# A nanobody against 6-carboxy-5,6,7,8-tetrahydropterin synthase

The starting design was a nanobody set against bacterial 6-carboxy-5,6,7,8-tetrahydropterin synthase, with all three CDRs in contact. Nobody measured binding here: the structures and outcomes all came from structure prediction. Residues are numbered sequentially along each chain, without an antibody scheme.

Target: MFEIKVTEQFCASHQLRGHDGRCENLHGHNWQVDVAAESRELDKIGVVVDFEEVKRTLHDILEEFDHRNLNDCPPFDNGKNPTAELLAEHIYASLEKAFGAGRFRFTSVTVWETKDACATYRP

Starting nanobody: QVQLVESGGGLVQAGGSLRLSCAASGFTFGIISTAWYRQAPGKEREWVAAIRTSDDYTRYADSVKGRFTISRDNAKNTVYLQMNSLKPEDTAVYYCNVMKQVDDFYLDVYWGQGTQVTVSA

In silico complex, binder last:
Amino acid sequence: MFEIKVTEQFCASHQLRGHDGRCENLHGHNWQVDVAAESRELDKIGVVVDFEEVKRTLHDILEEFDHRNLNDCPPFDNGKNPTAELLAEHIYASLEKAFGAGRFRFTSVTVWETKDACATYRP
Amino acid sequence: QVQLVESGGGLVQAGGSLRLSCAASGFTFGIISTAWYRQAPGKEREWVAAIRTSDDYTRYADSVKGRFTISRDNAKNTVYLQMNSLKPEDTAVYYCNVMKQVDDFYLDVYWGQGTQVTVSA
């Protein structure tokens, strides 16, 4: 089994609605996104998937959020809280849609709000 | 005192050009991102373009790509939006938006007052 990981970054603000009904202050983060993929078999040139292809696709997905308020971007524009957990799940779904079924599979998306706090989505 | 002042708006004929400015003052800790948004009457505010301070990486909404250019003058702490080949659809109030590093964990978000751009047929 072989695993690869690629990383991209973006900058965005968000506002979360708390359990006590308080609207949290609008604030931003330098977000980091780690994506893992795996395969039992390598392709003809010996890779799971091209790093640059995954990074480019991930970059394109994150461009919809970059320098924006997440609360204004689908799927968070309908009252769904733009948490690191839900962002990770959304990015995973977007990657699966972009690559489809094949020899390799994505295994996780990890979203870091700060350098010491993250959330991971695994299907 | 943190302040963003937009300028450069006005009335222009279709096909014309304008250059918007966003001058930032009172920021004691570095700006990491500046963006332009616009809001037409009866519509939601939409993102137009952004520039990252660290390396001047730029991004544009599809509707303005190839016509608008965002740039930064570090010496003047000012970000520009050069708008060429203007269309009536570009008519809106244009807002400057800044994300500023507050501490190791958070960015603060600031908005300017807006500048009107009107493009006549």

On one side, the binder's Ser33, Ala50 and Arg52 gathered around the target's His67, while Tyr57 and Arg59 reached its helical Glu63. On the other, CDR3 ran along the target strand from His27 to Asn30, with binder Leu107 pairing backbone to backbone with Gly28. We compared each mutant with the reference, meaning the best design up to that point.

## The helix and the edges of the site

Y57K, in CDR2, was expected to leave affinity about the same. The tyrosine had hydrogen-bonded to the target's His59 and Glu63, and the lysine formed a salt bridge with Glu63 instead. One polar arrangement apparently substituted for another, and the reference stayed.

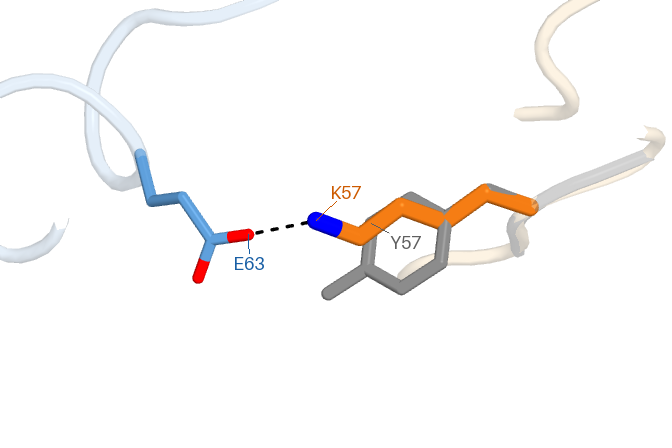
Y57K beside target Glu63, with the old binder laid onto the new pose (old side chain gray, new orange, target residues blue). Only one of the repeated predictions is pictured each time, with dashes for its possible hydrogen bonds; the description keeps to bonds found in a majority of the models.

V109R, in CDR3, was predicted to destabilize the complex greatly. The valine had rested against the target's Leu26. With a long, charged arginine there, the nanobody could not be placed reliably, so we had no contacts to explain the loss.

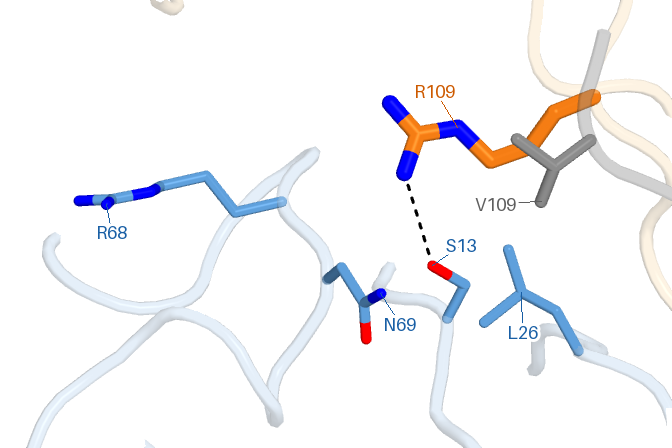
V109R with target Ser13, Leu26, Arg68 and Asn69.

Combining S33Q, R59N and F105L was expected to reduce affinity sharply. The binder's Ser33 had hydrogen-bonded to target His67, Arg59 had paired with Glu63, and Phe105 had lain against Thr114 and Asp116. With all three changed and the binding mode uncertain, we could not assign the blame.

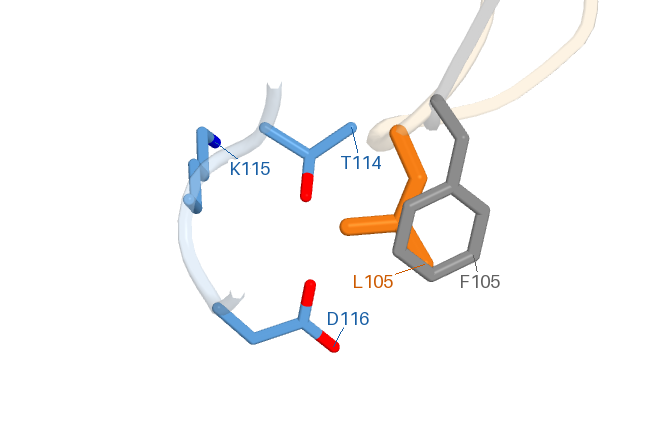
F105L with target Thr114, Lys115 and Asp116.

Y57W with R59K made little difference to predicted stability. The tryptophan leaned on the target's Glu63 without the tyrosine's hydrogen bonds, and the lysine bonded to that glutamate's backbone in place of the arginine's salt bridge. New contacts elsewhere, including one from framework Tyr37 to the backbone of target Asn69, may have compensated.

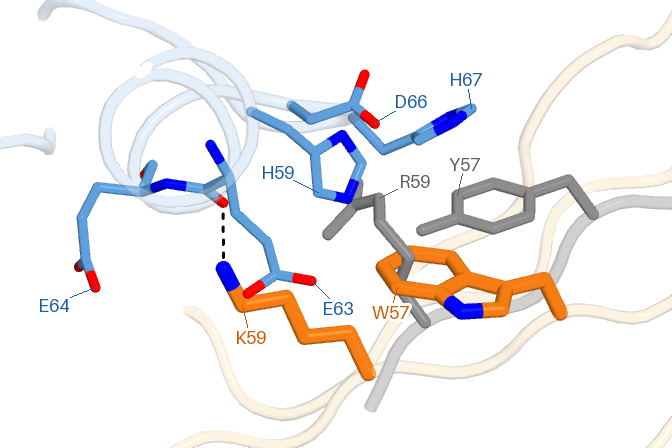
R59K and Y57W with target His59, Glu63, Glu64, Asp66 and His67.

The mutant carrying S33N, R59D and F105Y was predicted to destabilize the complex. No dependable pose emerged. An aspartate where the binder's arginine had met target Glu63 could turn attraction into repulsion, but that mutation was not tested separately.

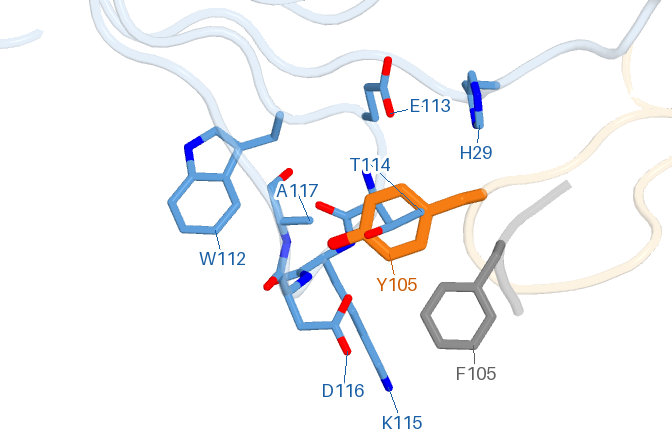
F105Y laid onto the earlier design's pose, with target His29 and Trp112 through Ala117.

## Around His67 and along the strand

For A50T with Y106L, expected affinity was essentially unchanged. The binder's Ala50 had sat against target His67, and the threonine only grazed it. Likewise, Tyr106 had covered the target's His27 and His29, whereas leucine just brushed the strand. Neither original contact looked indispensable, although new packing from binder Ile32 and Met99 may have offset the losses.

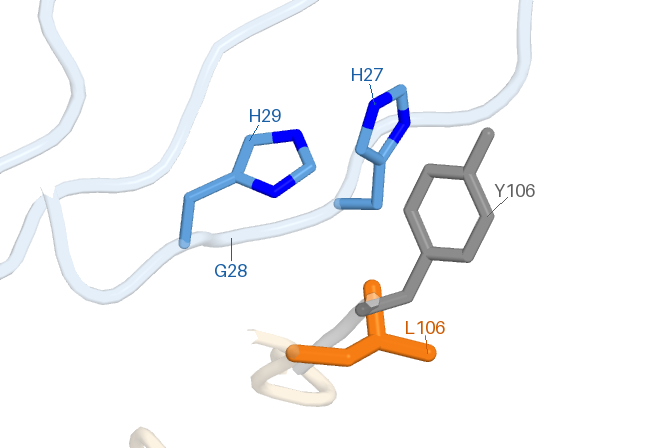
Y106L with target His27, Gly28 and His29.

S33Y, alone in CDR1, was expected to reduce affinity. The small serine had both touched and hydrogen-bonded to the target's His67. The mutant's placement was uncertain, but a reasonable inference was that this spot suited a short side chain, consistent with the earlier glutamine and asparagine mutants.

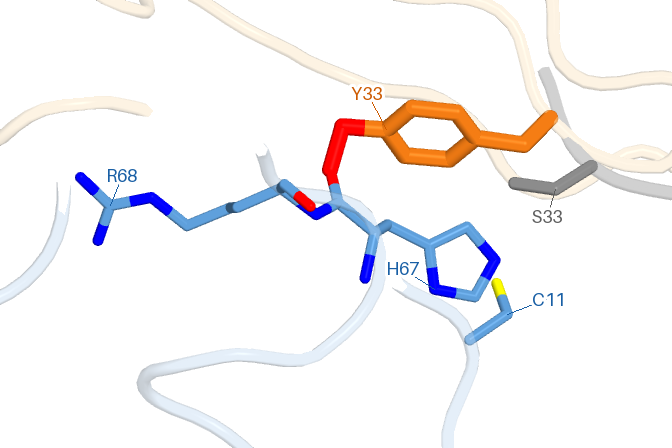
S33Y with target Cys11, His67 and Arg68.

With R52N in CDR2, the complex was predicted to be about as stable as before. Asparagine kept the arginine's packing against target His67 and added a hydrogen bond to it. Meanwhile, binder Ser33 lost its own bond to that histidine, so the result looked like an exchange of partners.

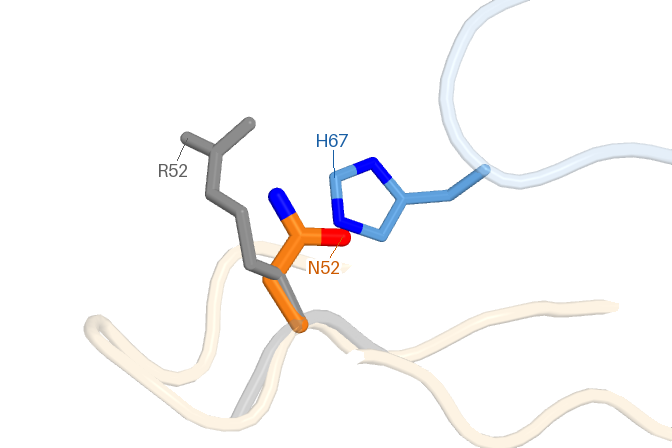
R52N beside target His67, with the old binder laid onto the new pose.

Y57L had no appreciable effect on expected affinity. The leucine gave up the tyrosine's bonds to target His59 and Glu63 and found no lasting contact of its own. Together with the lysine and tryptophan mutants, this suggested that binder position 57 contributed little in this setting.

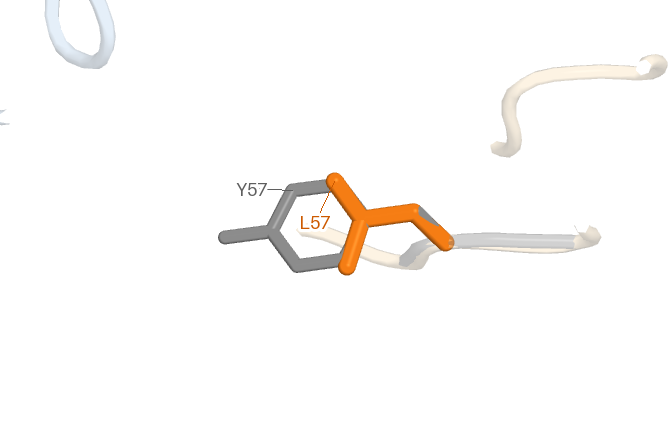
Y57L with the old binder laid onto the new pose and no target residue close enough to be drawn.

Y106F together with L107F was predicted to destabilize the complex. These CDR3 mutations removed a hydroxyl from the ring lying on target His27 and His29, and enlarged the residue paired with Gly28. We obtained no trustworthy pose to show which mattered.

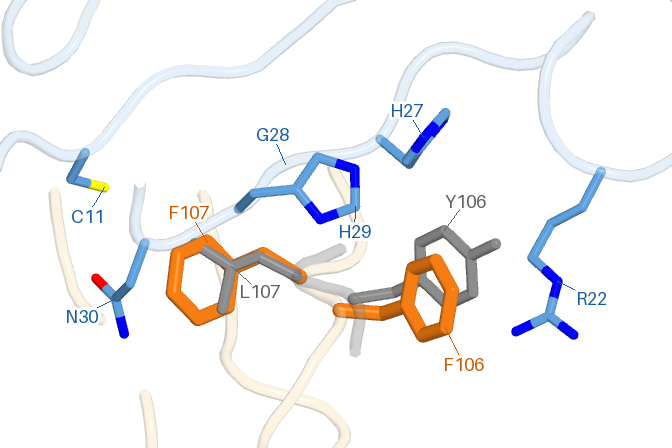
L107F and Y106F with target Cys11, Arg22 and His27 through Asn30.

L107F by itself was also expected to reduce affinity, so it could have accounted for the preceding result. The leucine had fitted against target Gly28, His29 and Asn30 while making its backbone bond. A rigid aromatic ring may have suited that surface less well, though the uncertain structure could not confirm it.

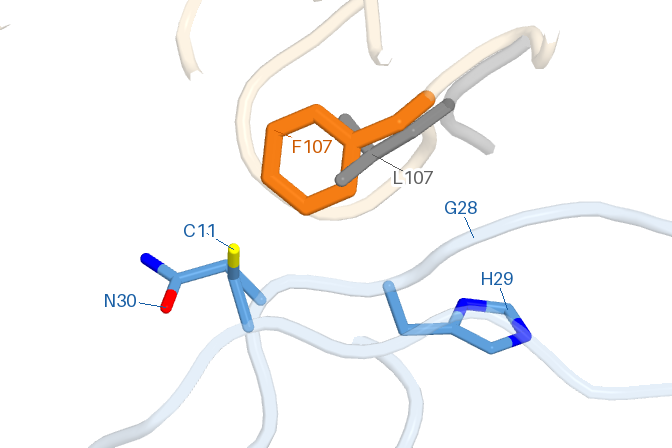
L107F with target Cys11, Gly28, His29 and Asn30.

## The Lys115 loop and the acidic patch

F105N was predicted to stabilize the complex. Like the phenylalanine, the asparagine lay against target Thr114 and bonded through its backbone to His29. It gave up packing on Asp116 but added a hydrogen bond to the backbone of Lys115. A small amide probably suited this polar edge better than a hydrophobic ring, and the mutant became the reference.

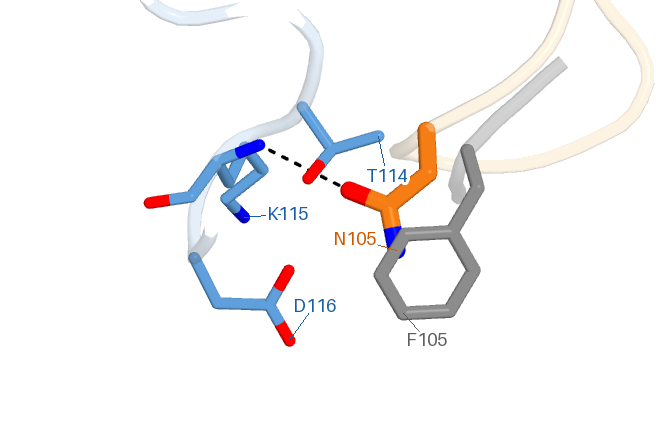
F105N with target Thr114, Lys115 and Asp116.

On that background, R59K was expected to enhance affinity. In the new reference, the binder's arginine touched target Glu63 and bonded to its backbone, but made no salt bridge. Lysine kept those contacts, formed the salt bridge and also reached the backbone of Asp66. Its compact charged tip seemed to fit among these oxygens, although it had brought no gain alongside Y57W in the earlier background. We carried it forward.

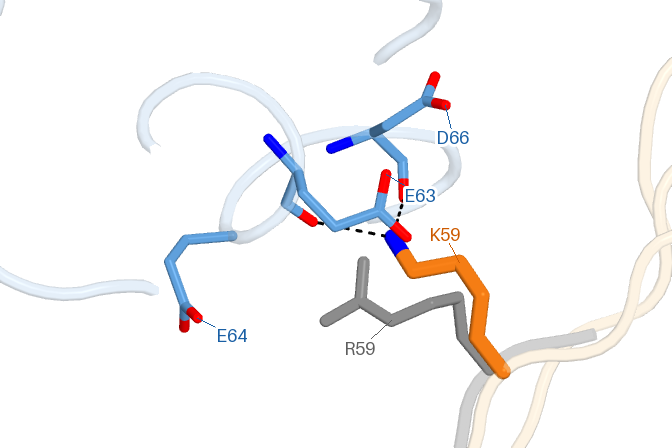
R59K with target Glu63, Glu64 and Asp66.

## Ser13, Cys11 and their surroundings

Introducing R52I, Y57K and V109R together was predicted to stabilize the complex. The binder's Ile52 stayed against target His67, giving up a salt bridge that the arginine had by then formed with Asp66. Lys57 replaced a hydrogen bond to Glu63 with a salt bridge. Where valine had only packed on target Leu26 and His27, Arg109 touched Leu26 and hydrogen-bonded to Ser13 and the backbones of His67 and Arg68.

Arginine's guanidinium group can donate to several acceptors at once, which made it a plausible contributor. Yet V109R alone had fared very badly in the starting design, so its effect apparently depended on the other residues present. No single mutation could take the credit, and all three entered the reference.

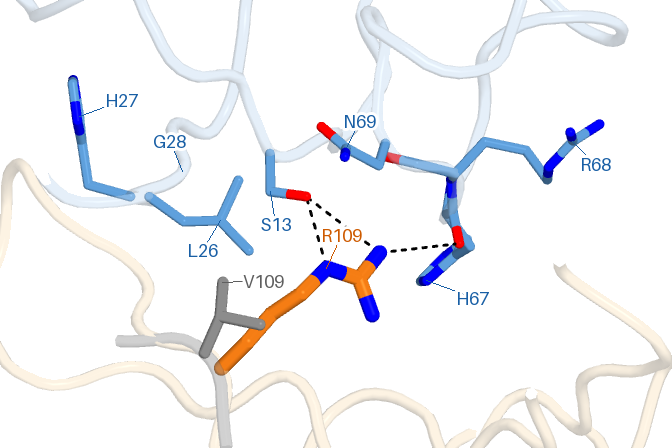
V109R with target Ser13, Leu26, His27, Gly28, His67, Arg68 and Asn69.

The pair I32L and M99L was expected to enhance affinity. The binder's Leu32 retained the isoleucine's contact with target Cys11 but lost His67. Leu99 only skimmed Cys11, Ala12, Ser13 and His67, where methionine had packed more closely. These lighter contacts did not explain the gain. Both leucines were kept in the reference.

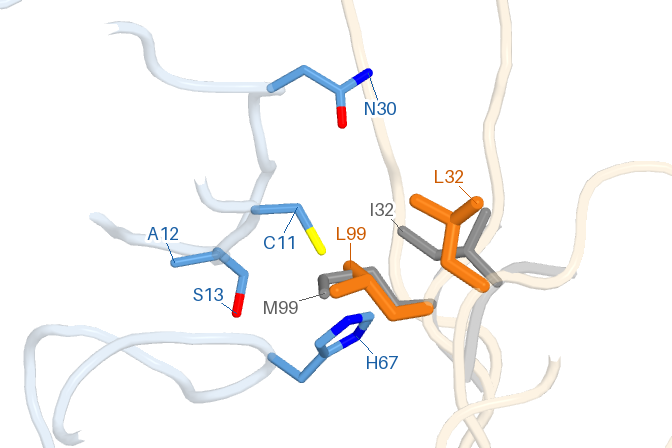
M99L and I32L with target Cys11, Ala12, Ser13, Asn30 and His67.

A large drop in affinity was expected from L99T, L107Q and R109L together. The binder's Thr99 lost even the leucine's light touch, while Gln107 preserved the backbone pairing with target Gly28 and added a bond to Asn30. Leu109 packed on Ser13, Leu26 and His27 but could make none of the arginine's side-chain hydrogen bonds. That loss was a likely factor, though binder Leu32 also came away from Cys11.

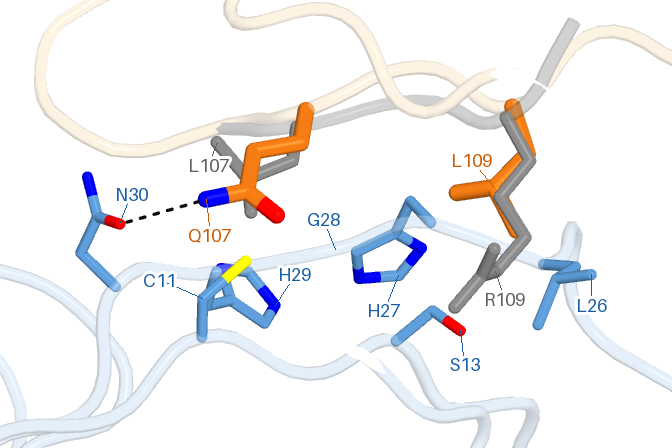
L107Q and R109L with target Cys11, Ser13 and Leu26 through Asn30.

L107F with R109L was predicted to destabilize the complex severely. Here the phenylalanine kept the bond to target Gly28 and extended its packing to Cys11 and Asn30, but binder Leu32 lost Cys11 and Gln101 lost its bond to Asn30. Leu109 again offered only packing in place of the arginine's bonds. Since L107F had been unfavorable alone, either mutation could have contributed.

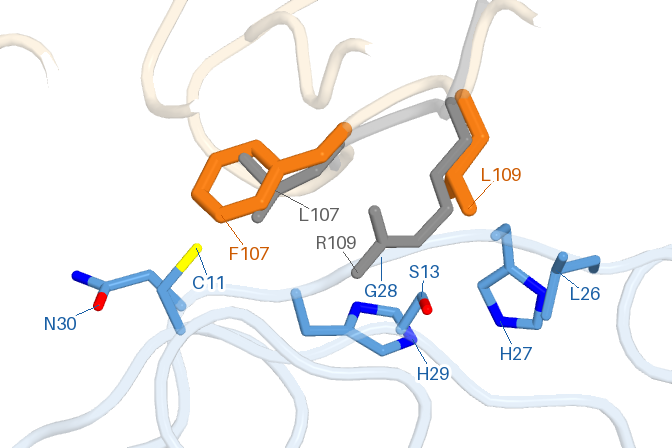
L107F and R109L with target Cys11, Ser13 and Leu26 through Asn30.

Restoring three starting residues through I52R, N105F and R109V was expected to reduce affinity greatly. The binder's Arg52 gained salt bridges with target Glu63 and Asp66, while Lys59 lost its own to Glu63. Phe105 packed on Thr114 and Lys115, its backbone bond shifting from His29 to Asn30. Val109 touched only Leu26 and His27. The new contacts evidently did not make up for the losses, and this was another unfavorable combination lacking Arg109.

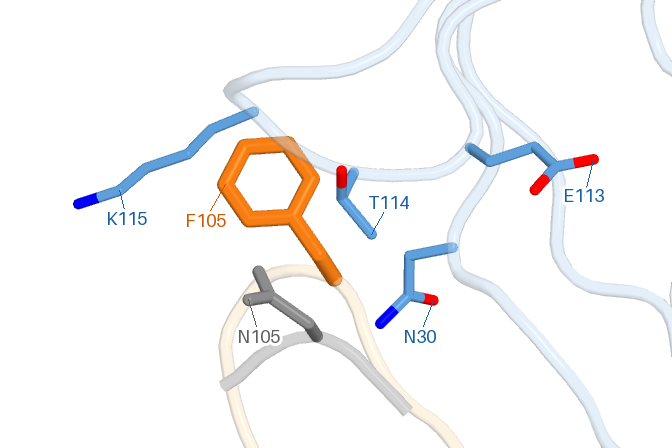
N105F with target Asn30, Glu113, Thr114 and Lys115.

## The interface as a whole

The best design was the reference reached with I32L and M99L, which also carried R52I, Y57K, R59K, F105N and V109R. Its interface was modelled with confidence, and its predicted affinity was far greater than that of the starting nanobody.

Final nanobody: QVQLVESGGGLVQAGGSLRLSCAASGFTFGILSTAWYRQAPGKEREWVAAIITSDDKTKYADSVKGRFTISRDNAKNTVYLQMNSLKPEDTAVYYCNVLKQVDDNYLDRYWGQGTQVTVSA

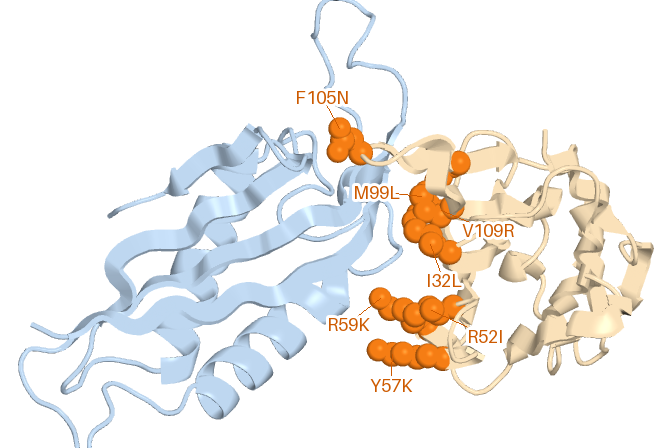
The final complex, with the target pale blue, the binder pale orange and side chains that differ from the start as orange spheres.

What did the predictions favor against this target? Along the strand, they favored binder Leu107 paired with target Gly28, supported by Gln101 at Asn30 and a small polar Asn105 beside Thr114. Around the target's His67, they favored a short, hydrogen-bonding Ser33, with more freedom at binder position 52. Glu63 was best met by a positive charge, particularly binder Lys59, while position 57 was tolerant. Leucines at binder positions 32 and 99 were favored as a pair near target Cys11. In the improved background, the preferred designs had Arg109 linking the target's Ser13 to the backbone of His67 and Arg68.

The predictions argued against bulk at binder position 33 and phenylalanine at 107. Less directly, they discouraged removing the positive charge at 59, returning a hydrophobic ring to 105, or replacing the established Arg109 with a hydrophobic residue. They also cautioned against adding that arginine in isolation, since it was favored only in company with other mutations.